# Mutations in a minibinder against a DNA methyltransferase domain

The target was the 6-O-methylguanine DNA methyltransferase, DNA binding domain protein, from Chlamydia ibidis.

Target sequence: MERKDFFLVSENSKHSLYQACSQGLSVAKRPPLQLIVHFENNTVVKTRLSIAPVFSCLFLGPGSHKAMEDIVVWCAKYTEKMSPSPTSYIKKSQLSHTQQEILDCIANIPFGHTMTSYEVARIINTDFQTVEKFCSYNPFVLLYPCHRVIRENYNDSSLGEQTRNILLQFEGIHLK

Starting binder sequence: MKFSLKEEKGQFNVFEVFRSKKDGKYSPSGVKVTIVVDTDDEDEIEDAKEFAKHLVKLYEKLY

All structures and binding effects described here were computed, not measured.

## Trial 1: H54F+L58A+Y63F

H54F+L58A+Y63F sharply decreased predicted affinity, so the starting binder remained the working design. On the binder's helix, H54 had hydrogen-bonded to target E69 and L58 had rested against target E69 and V72, while Y63, just past the helix, met target A76. The variant could not be placed reliably on the target, and no single mutation could be blamed.

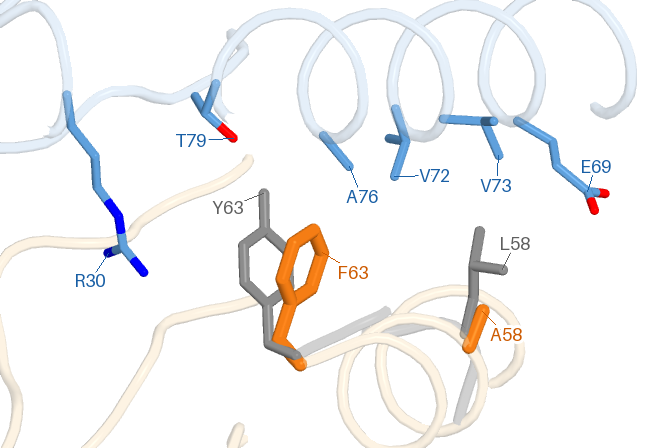
Y63F and L58A are overlaid on the earlier pose, with old side chains gray, new ones orange and target residues, including E69, V72 and A76, blue. Dashes in these pictures mark polar contacts in a single prediction; the text goes by what most predictions agree on, which may be fewer bonds.

## Trial 2: R19Y+K32F+T34V

R19Y+K32F+T34V was inferior by the score. In the binder's third strand, K32 and T34 had formed backbone hydrogen bonds with the target strand containing C57 and F59; second-strand R19 had no lasting contact. Removing the positive charge of K32 near target R30 might have eased repulsion, yet the combination had no dependable pose.

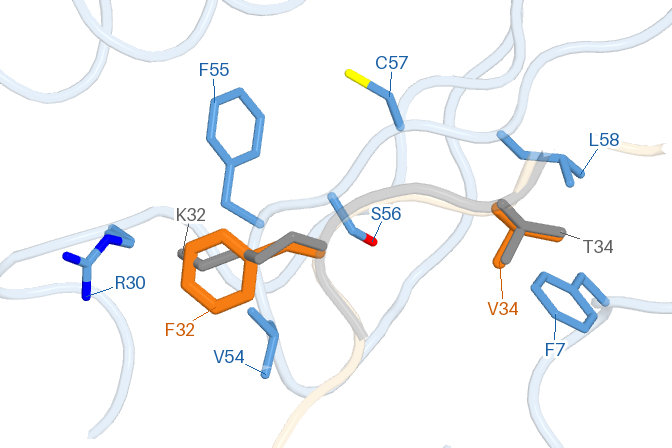
K32F and T34V are shown with target R30, C57 and L58.

## Trial 3: K32R+H54L+L58Y

With K32R+H54L+L58Y, predicted affinity fell steeply. Arginine preserved the charge that had sat near target R30, leucine could not reproduce histidine's hydrogen bond to target E69, and tyrosine enlarged a side chain facing target V72. Any might have mattered, but the variant's placement was uncertain.

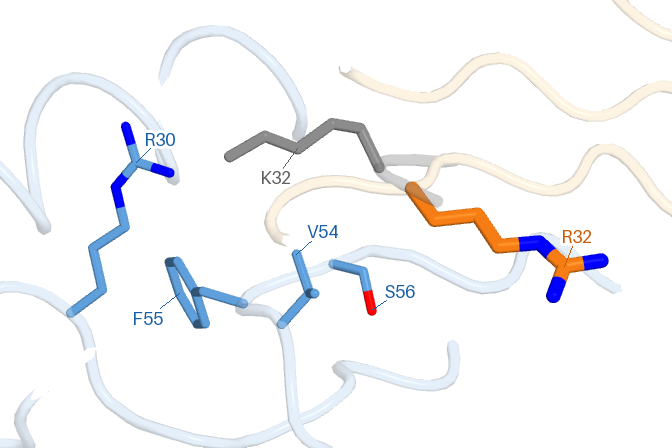
K32R is overlaid on the earlier pose near target R30 and V54.

## Trial 4: S27Q+S29M+L58K

S27Q+S29M+L58K decreased predicted affinity. In a binder loop, S27 had made no steady contact and S29 had only grazed target V54. Lysine at binder position 58 could in principle have paired with target E69, but no convincing pose emerged to support that.

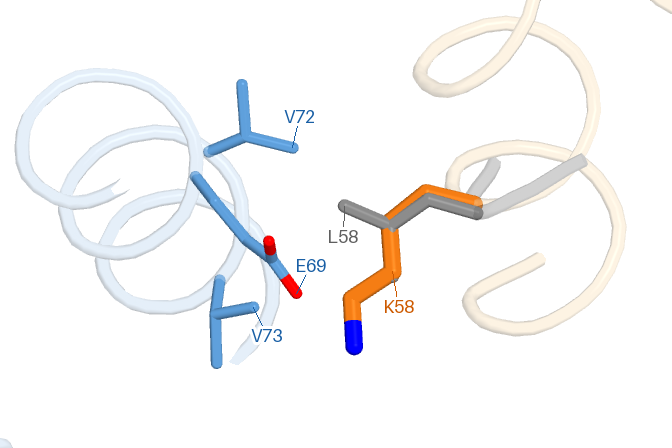
L58K is superimposed on the earlier pose beside target E69, V72 and V73.

## Trial 5: L58F

L58F alone was inferior by the score. Leucine had fitted against target E69 and V72, whereas the phenylalanine variant had no reliable pose. A rigid ring was perhaps too bulky for the space between the helices.

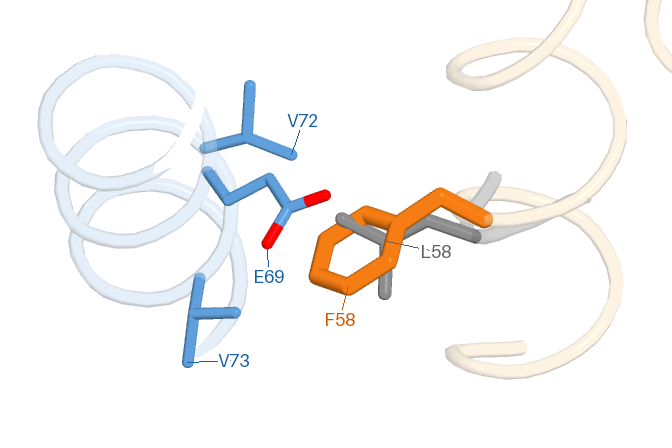
L58F appears with target E69, V72 and V73.

## Trial 6: Y63F

Predicted affinity decreased with Y63F. The binder's terminal tyrosine had lain against target A76, and the mutation removed only its hydroxyl. The pose became uncertain, and the old contact did not explain why.

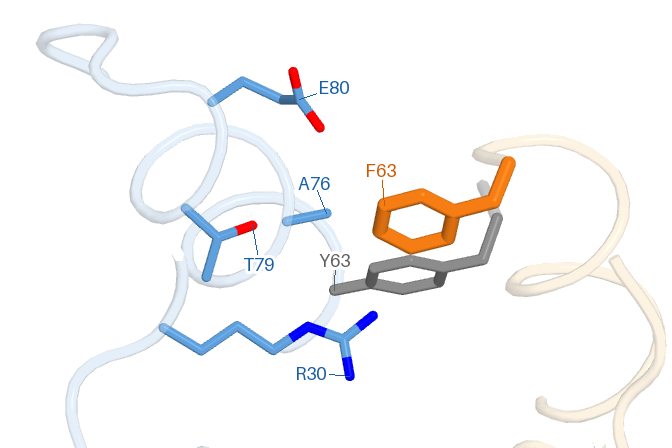
Y63F is shown near target A76, T79 and E80.

## Trial 7: I35S

I35S lowered predicted affinity. This third-strand isoleucine had only brushed target F59 and M68, yet the serine variant could not be positioned with confidence. A small polar residue may have weakened the strand or the hydrophobic packing around it.

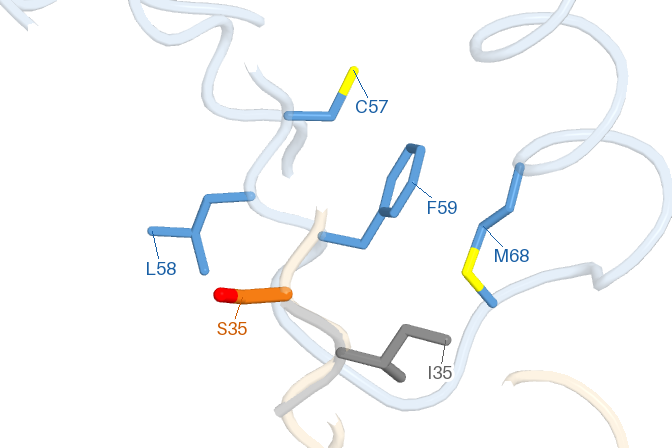
I35S is drawn with target F59 and M68.

## Trial 8: S27R+V31F+L58Y

S27R+V31F+L58Y was far inferior by the score. Binder loop residue V31 had lightly touched target V54 and S56, while S27 had no steady partner. Another ring at binder position 58 echoed trial 5, although three mutations and an unresolved pose left the cause open.

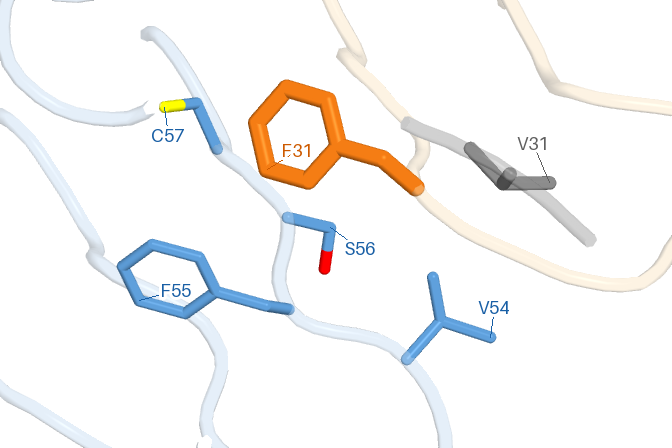
V31F is overlaid on the earlier pose near target V54 and S56.

## Trial 9: V31A+V36I+L55V

A large decrease in predicted affinity followed V31A+V36I+L55V. Binder V36 had bonded to the backbone of target F59 and packed against target L60; binder V31 and helical L55 had made only glancing contacts. These chemically mild mutations left no trustworthy pose, and the contacts offered no clear explanation.

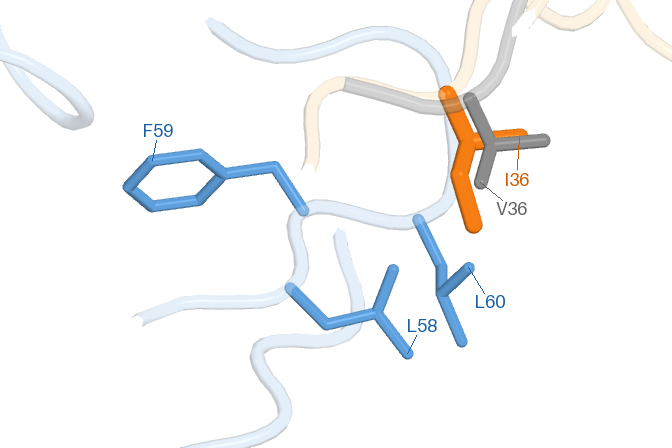
V36I is superimposed on the earlier pose beside target L58, F59 and L60.

## Trial 10: V33R

V33R greatly decreased predicted affinity, and the starting binder was still the working design. Third-strand V33 had packed against target F59. The variant lacked a reliable pose, plausibly because a long, charged side chain suited that hydrophobic site poorly.

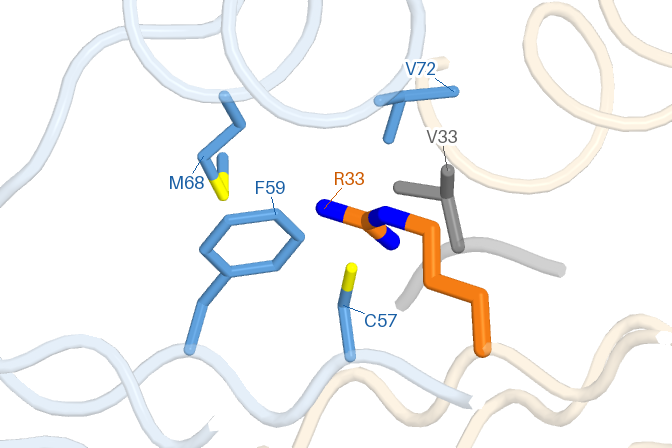
V33R appears among target C57, F59, M68 and V72.

## Trial 11: S29G

S29G greatly increased predicted affinity and entered the working design. The binder loop gave up its faint contact with target V54, while L62 on the binder's helix gained one with target V73. Glycine itself had no steady partner, so the benefit was probably indirect, perhaps through a loop conformation that serine disfavored.

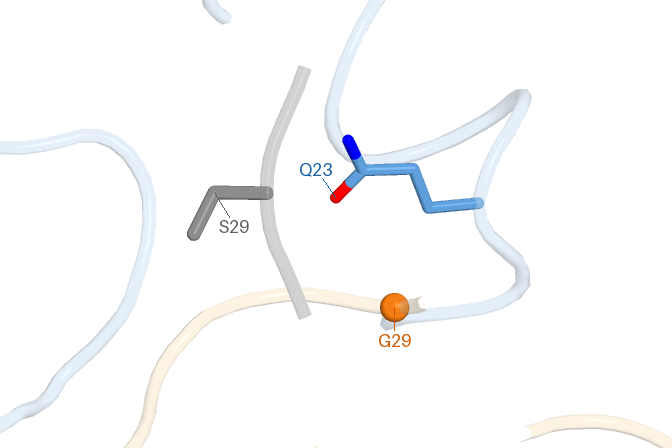
S29G is shown with target Q23, the old binder overlaid on the new pose.

## Trial 12: F18W

F18W left predicted affinity essentially unchanged and was not kept. Neither ring at this second-strand position made lasting contact with the target. The pose shifted and binder E16 gained a salt bridge to target R30, without net benefit.

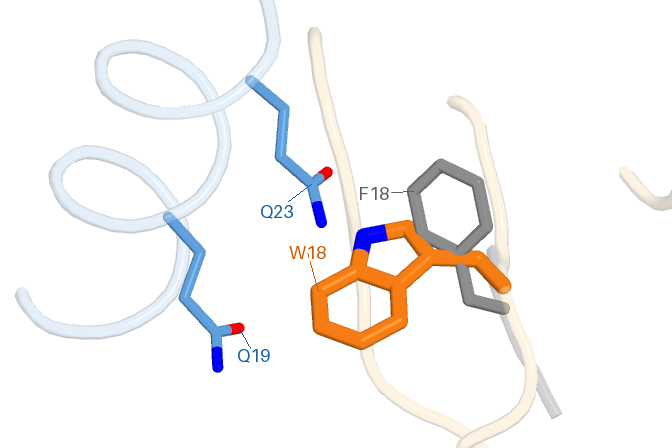
F18W is shown with target Q19 and Q23, the old binder overlaid on the new pose.

## Trial 13: F18L+F51N+L62I

F18L+F51N+L62I was superior by the score, and all three mutations were carried forward. On the binder's helix, N51 retained phenylalanine's packing against target H65 and M68 and added hydrogen bonds to the backbone of target G63 and H65. Binder I62 kept target A76 but lost V73, and binder L18 had no steady contact.

As the pose shifted, binder V36, H54 and L55 gained packing against target L58, H65 and M68, respectively, while binder Y63 left target A76. The new hydrogen bonds were a plausible source of the gain, but this trial did not isolate them.

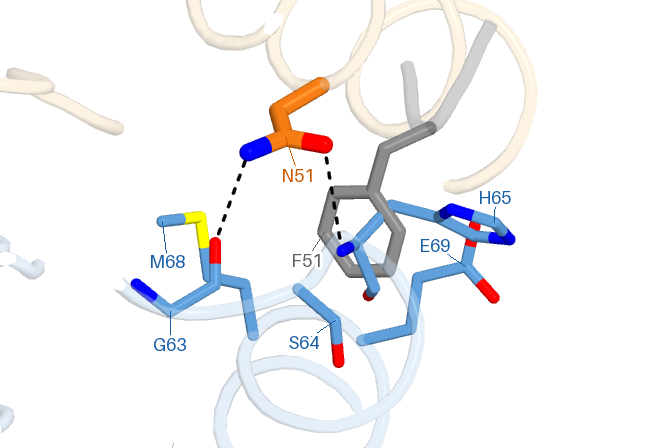
F51N is drawn with target G63, H65 and M68.

## Trial 14: N51F

The reversion N51F decreased predicted affinity, so asparagine stayed. Phenylalanine contacted target H65, M68 and E69, but the hydrogen bonds to the target backbone vanished, as did the packing just gained by binder V36, H54 and L55. A restored bond from binder H54 to target E69 did not compensate. This isolated the value of N51, whose small amide probably anchored the helix beside the target loop.

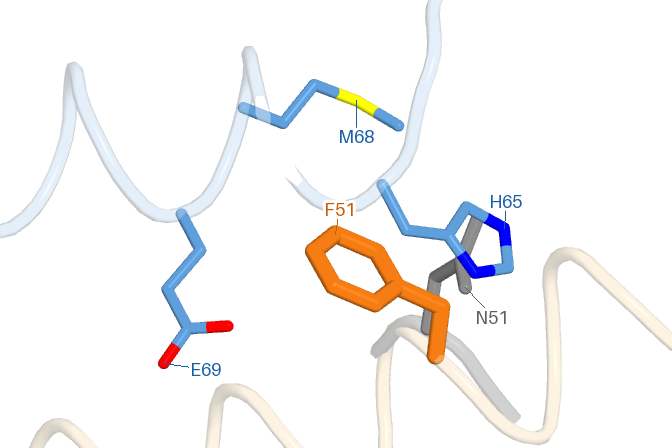
N51F is shown with target H65, M68 and E69, the old binder overlaid on the new pose.

## Trial 15: I35L+L55M+L58S

I35L+L55M+L58S was far inferior by the score and was dropped. In the working design, binder I35 and L55 both met target M68, and binder L58 lay against target E69, V72 and V73. Reshaping two side chains and making the third polar may have disrupted this patch, though no dependable pose confirmed it.

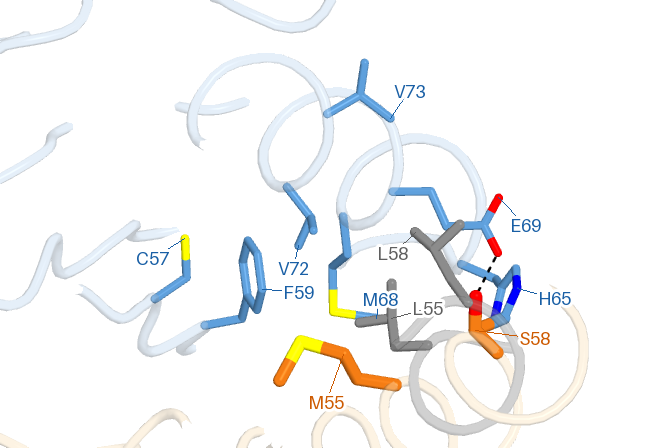
L55M and L58S appear with target M68, E69, V72 and V73.

## Trial 16: E8V+D38E+L58V

Predicted affinity increased with E8V+D38E+L58V, which became the working design. Binder V8, in the first strand, had no steady contact, and loop residue E38 newly grazed target F6, L60 and G61. Binder V58 kept only target E69 of leucine's partners.

In the shifted pose, binder I35 packed against target F59 and binder H54 hydrogen-bonded to target E69, while binder K32 and V36 lost packing against target V54 and L58. The smaller valine may have let the helices settle differently, but its contribution was not isolated.

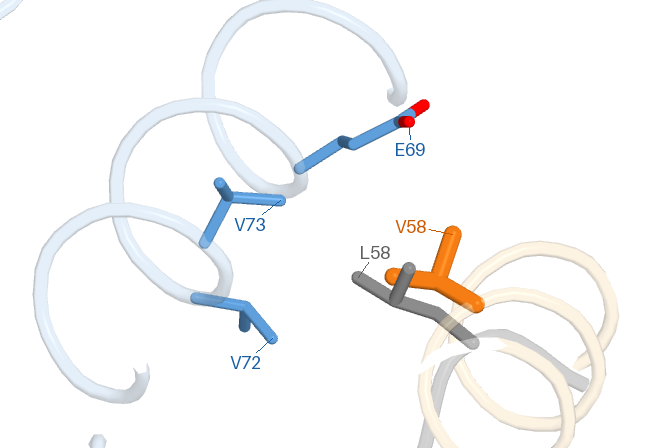
L58V is drawn beside target E69, V72 and V73.

## Trial 17: F12Y+N51D+Y59Q

By the score, F12Y+N51D+Y59Q was inferior, and it was not retained. Binder D51 still touched target M68 but lost the hydrogen bonds to target G63 and H65. In a binder loop, Y12 kept target F6 and added R3, while Q59 on the binder's helix maintained contact with target V72. Aspartate lacks asparagine's side-chain hydrogen-bond donor, making it a likely but unproven cause.

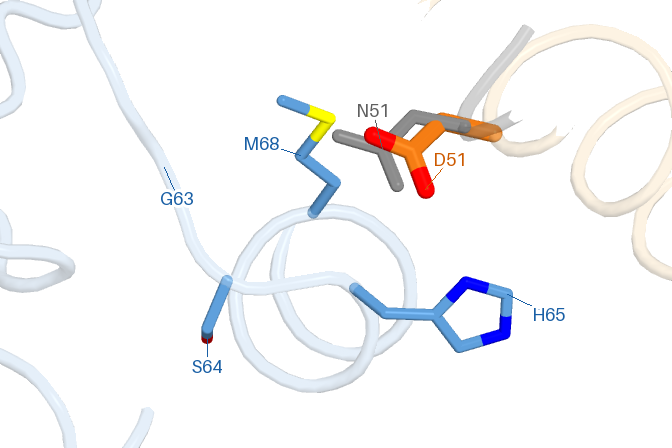
N51D is shown with target G63, H65 and M68.

## Trial 18: V31I+T34L+H54F

V31I+T34L+H54F sharply decreased predicted affinity, leaving the working design unchanged. Binder I31 reached target R30, and binder L34 preserved the strand pairing. Binder F54 still lay against target H65 and E69 but could not hydrogen-bond to the glutamate. The pose shifted, separating binder I35 from target M68 and costing binder N51 its bond to the backbone of target H65. These losses may have outweighed the new contacts.

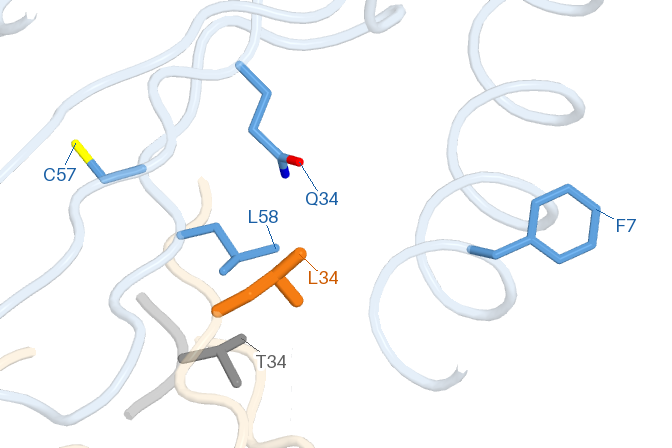
T34L appears with target F7, Q34, C57 and L58.

## The final design

The best design carried E8V+F18L+S29G+D38E+F51N+L58V+L62I. It was far superior to the starting binder by the score, and its interface was predicted with confidence.

Final binder sequence: MKFSLKEVKGQFNVFEVLRSKKDGKYSPGGVKVTIVVETDDEDEIEDAKENAKHLVKVYEKIY

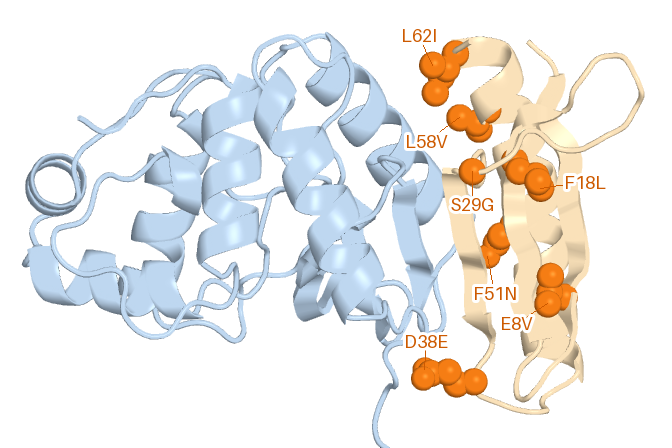
The final complex is shown with the target pale blue, the binder pale orange and side chains that differ from the start as orange spheres.

## What the predictions favored

The predictions favored a binder strand paired with target C57 and F59 through the backbones of K32, T34 and V36. Hydrophobic binder side chains supported it: V33 and I35 against target F59, and V36 and loop residue F12 against target F6. Arginine at position 33 and serine at 35 were each disfavored, whereas glycine at 29, in the preceding loop, was strongly favored.

On the binder's helix, the best-supported preference was asparagine at 51, hydrogen-bonding to the backbone of target G63 and H65. Binder H54 offered a polar partner to target E69, and nonpolar replacements fared poorly, though they were only tested in combinations. Binder L55, V58, Y59 and I62 supplied largely hydrophobic packing along target M68, E69, V72 and A76. Position 58 appeared to suit a modest aliphatic side chain: the predictions argued against phenylalanine there and, less directly, against tyrosine, lysine, serine and alanine.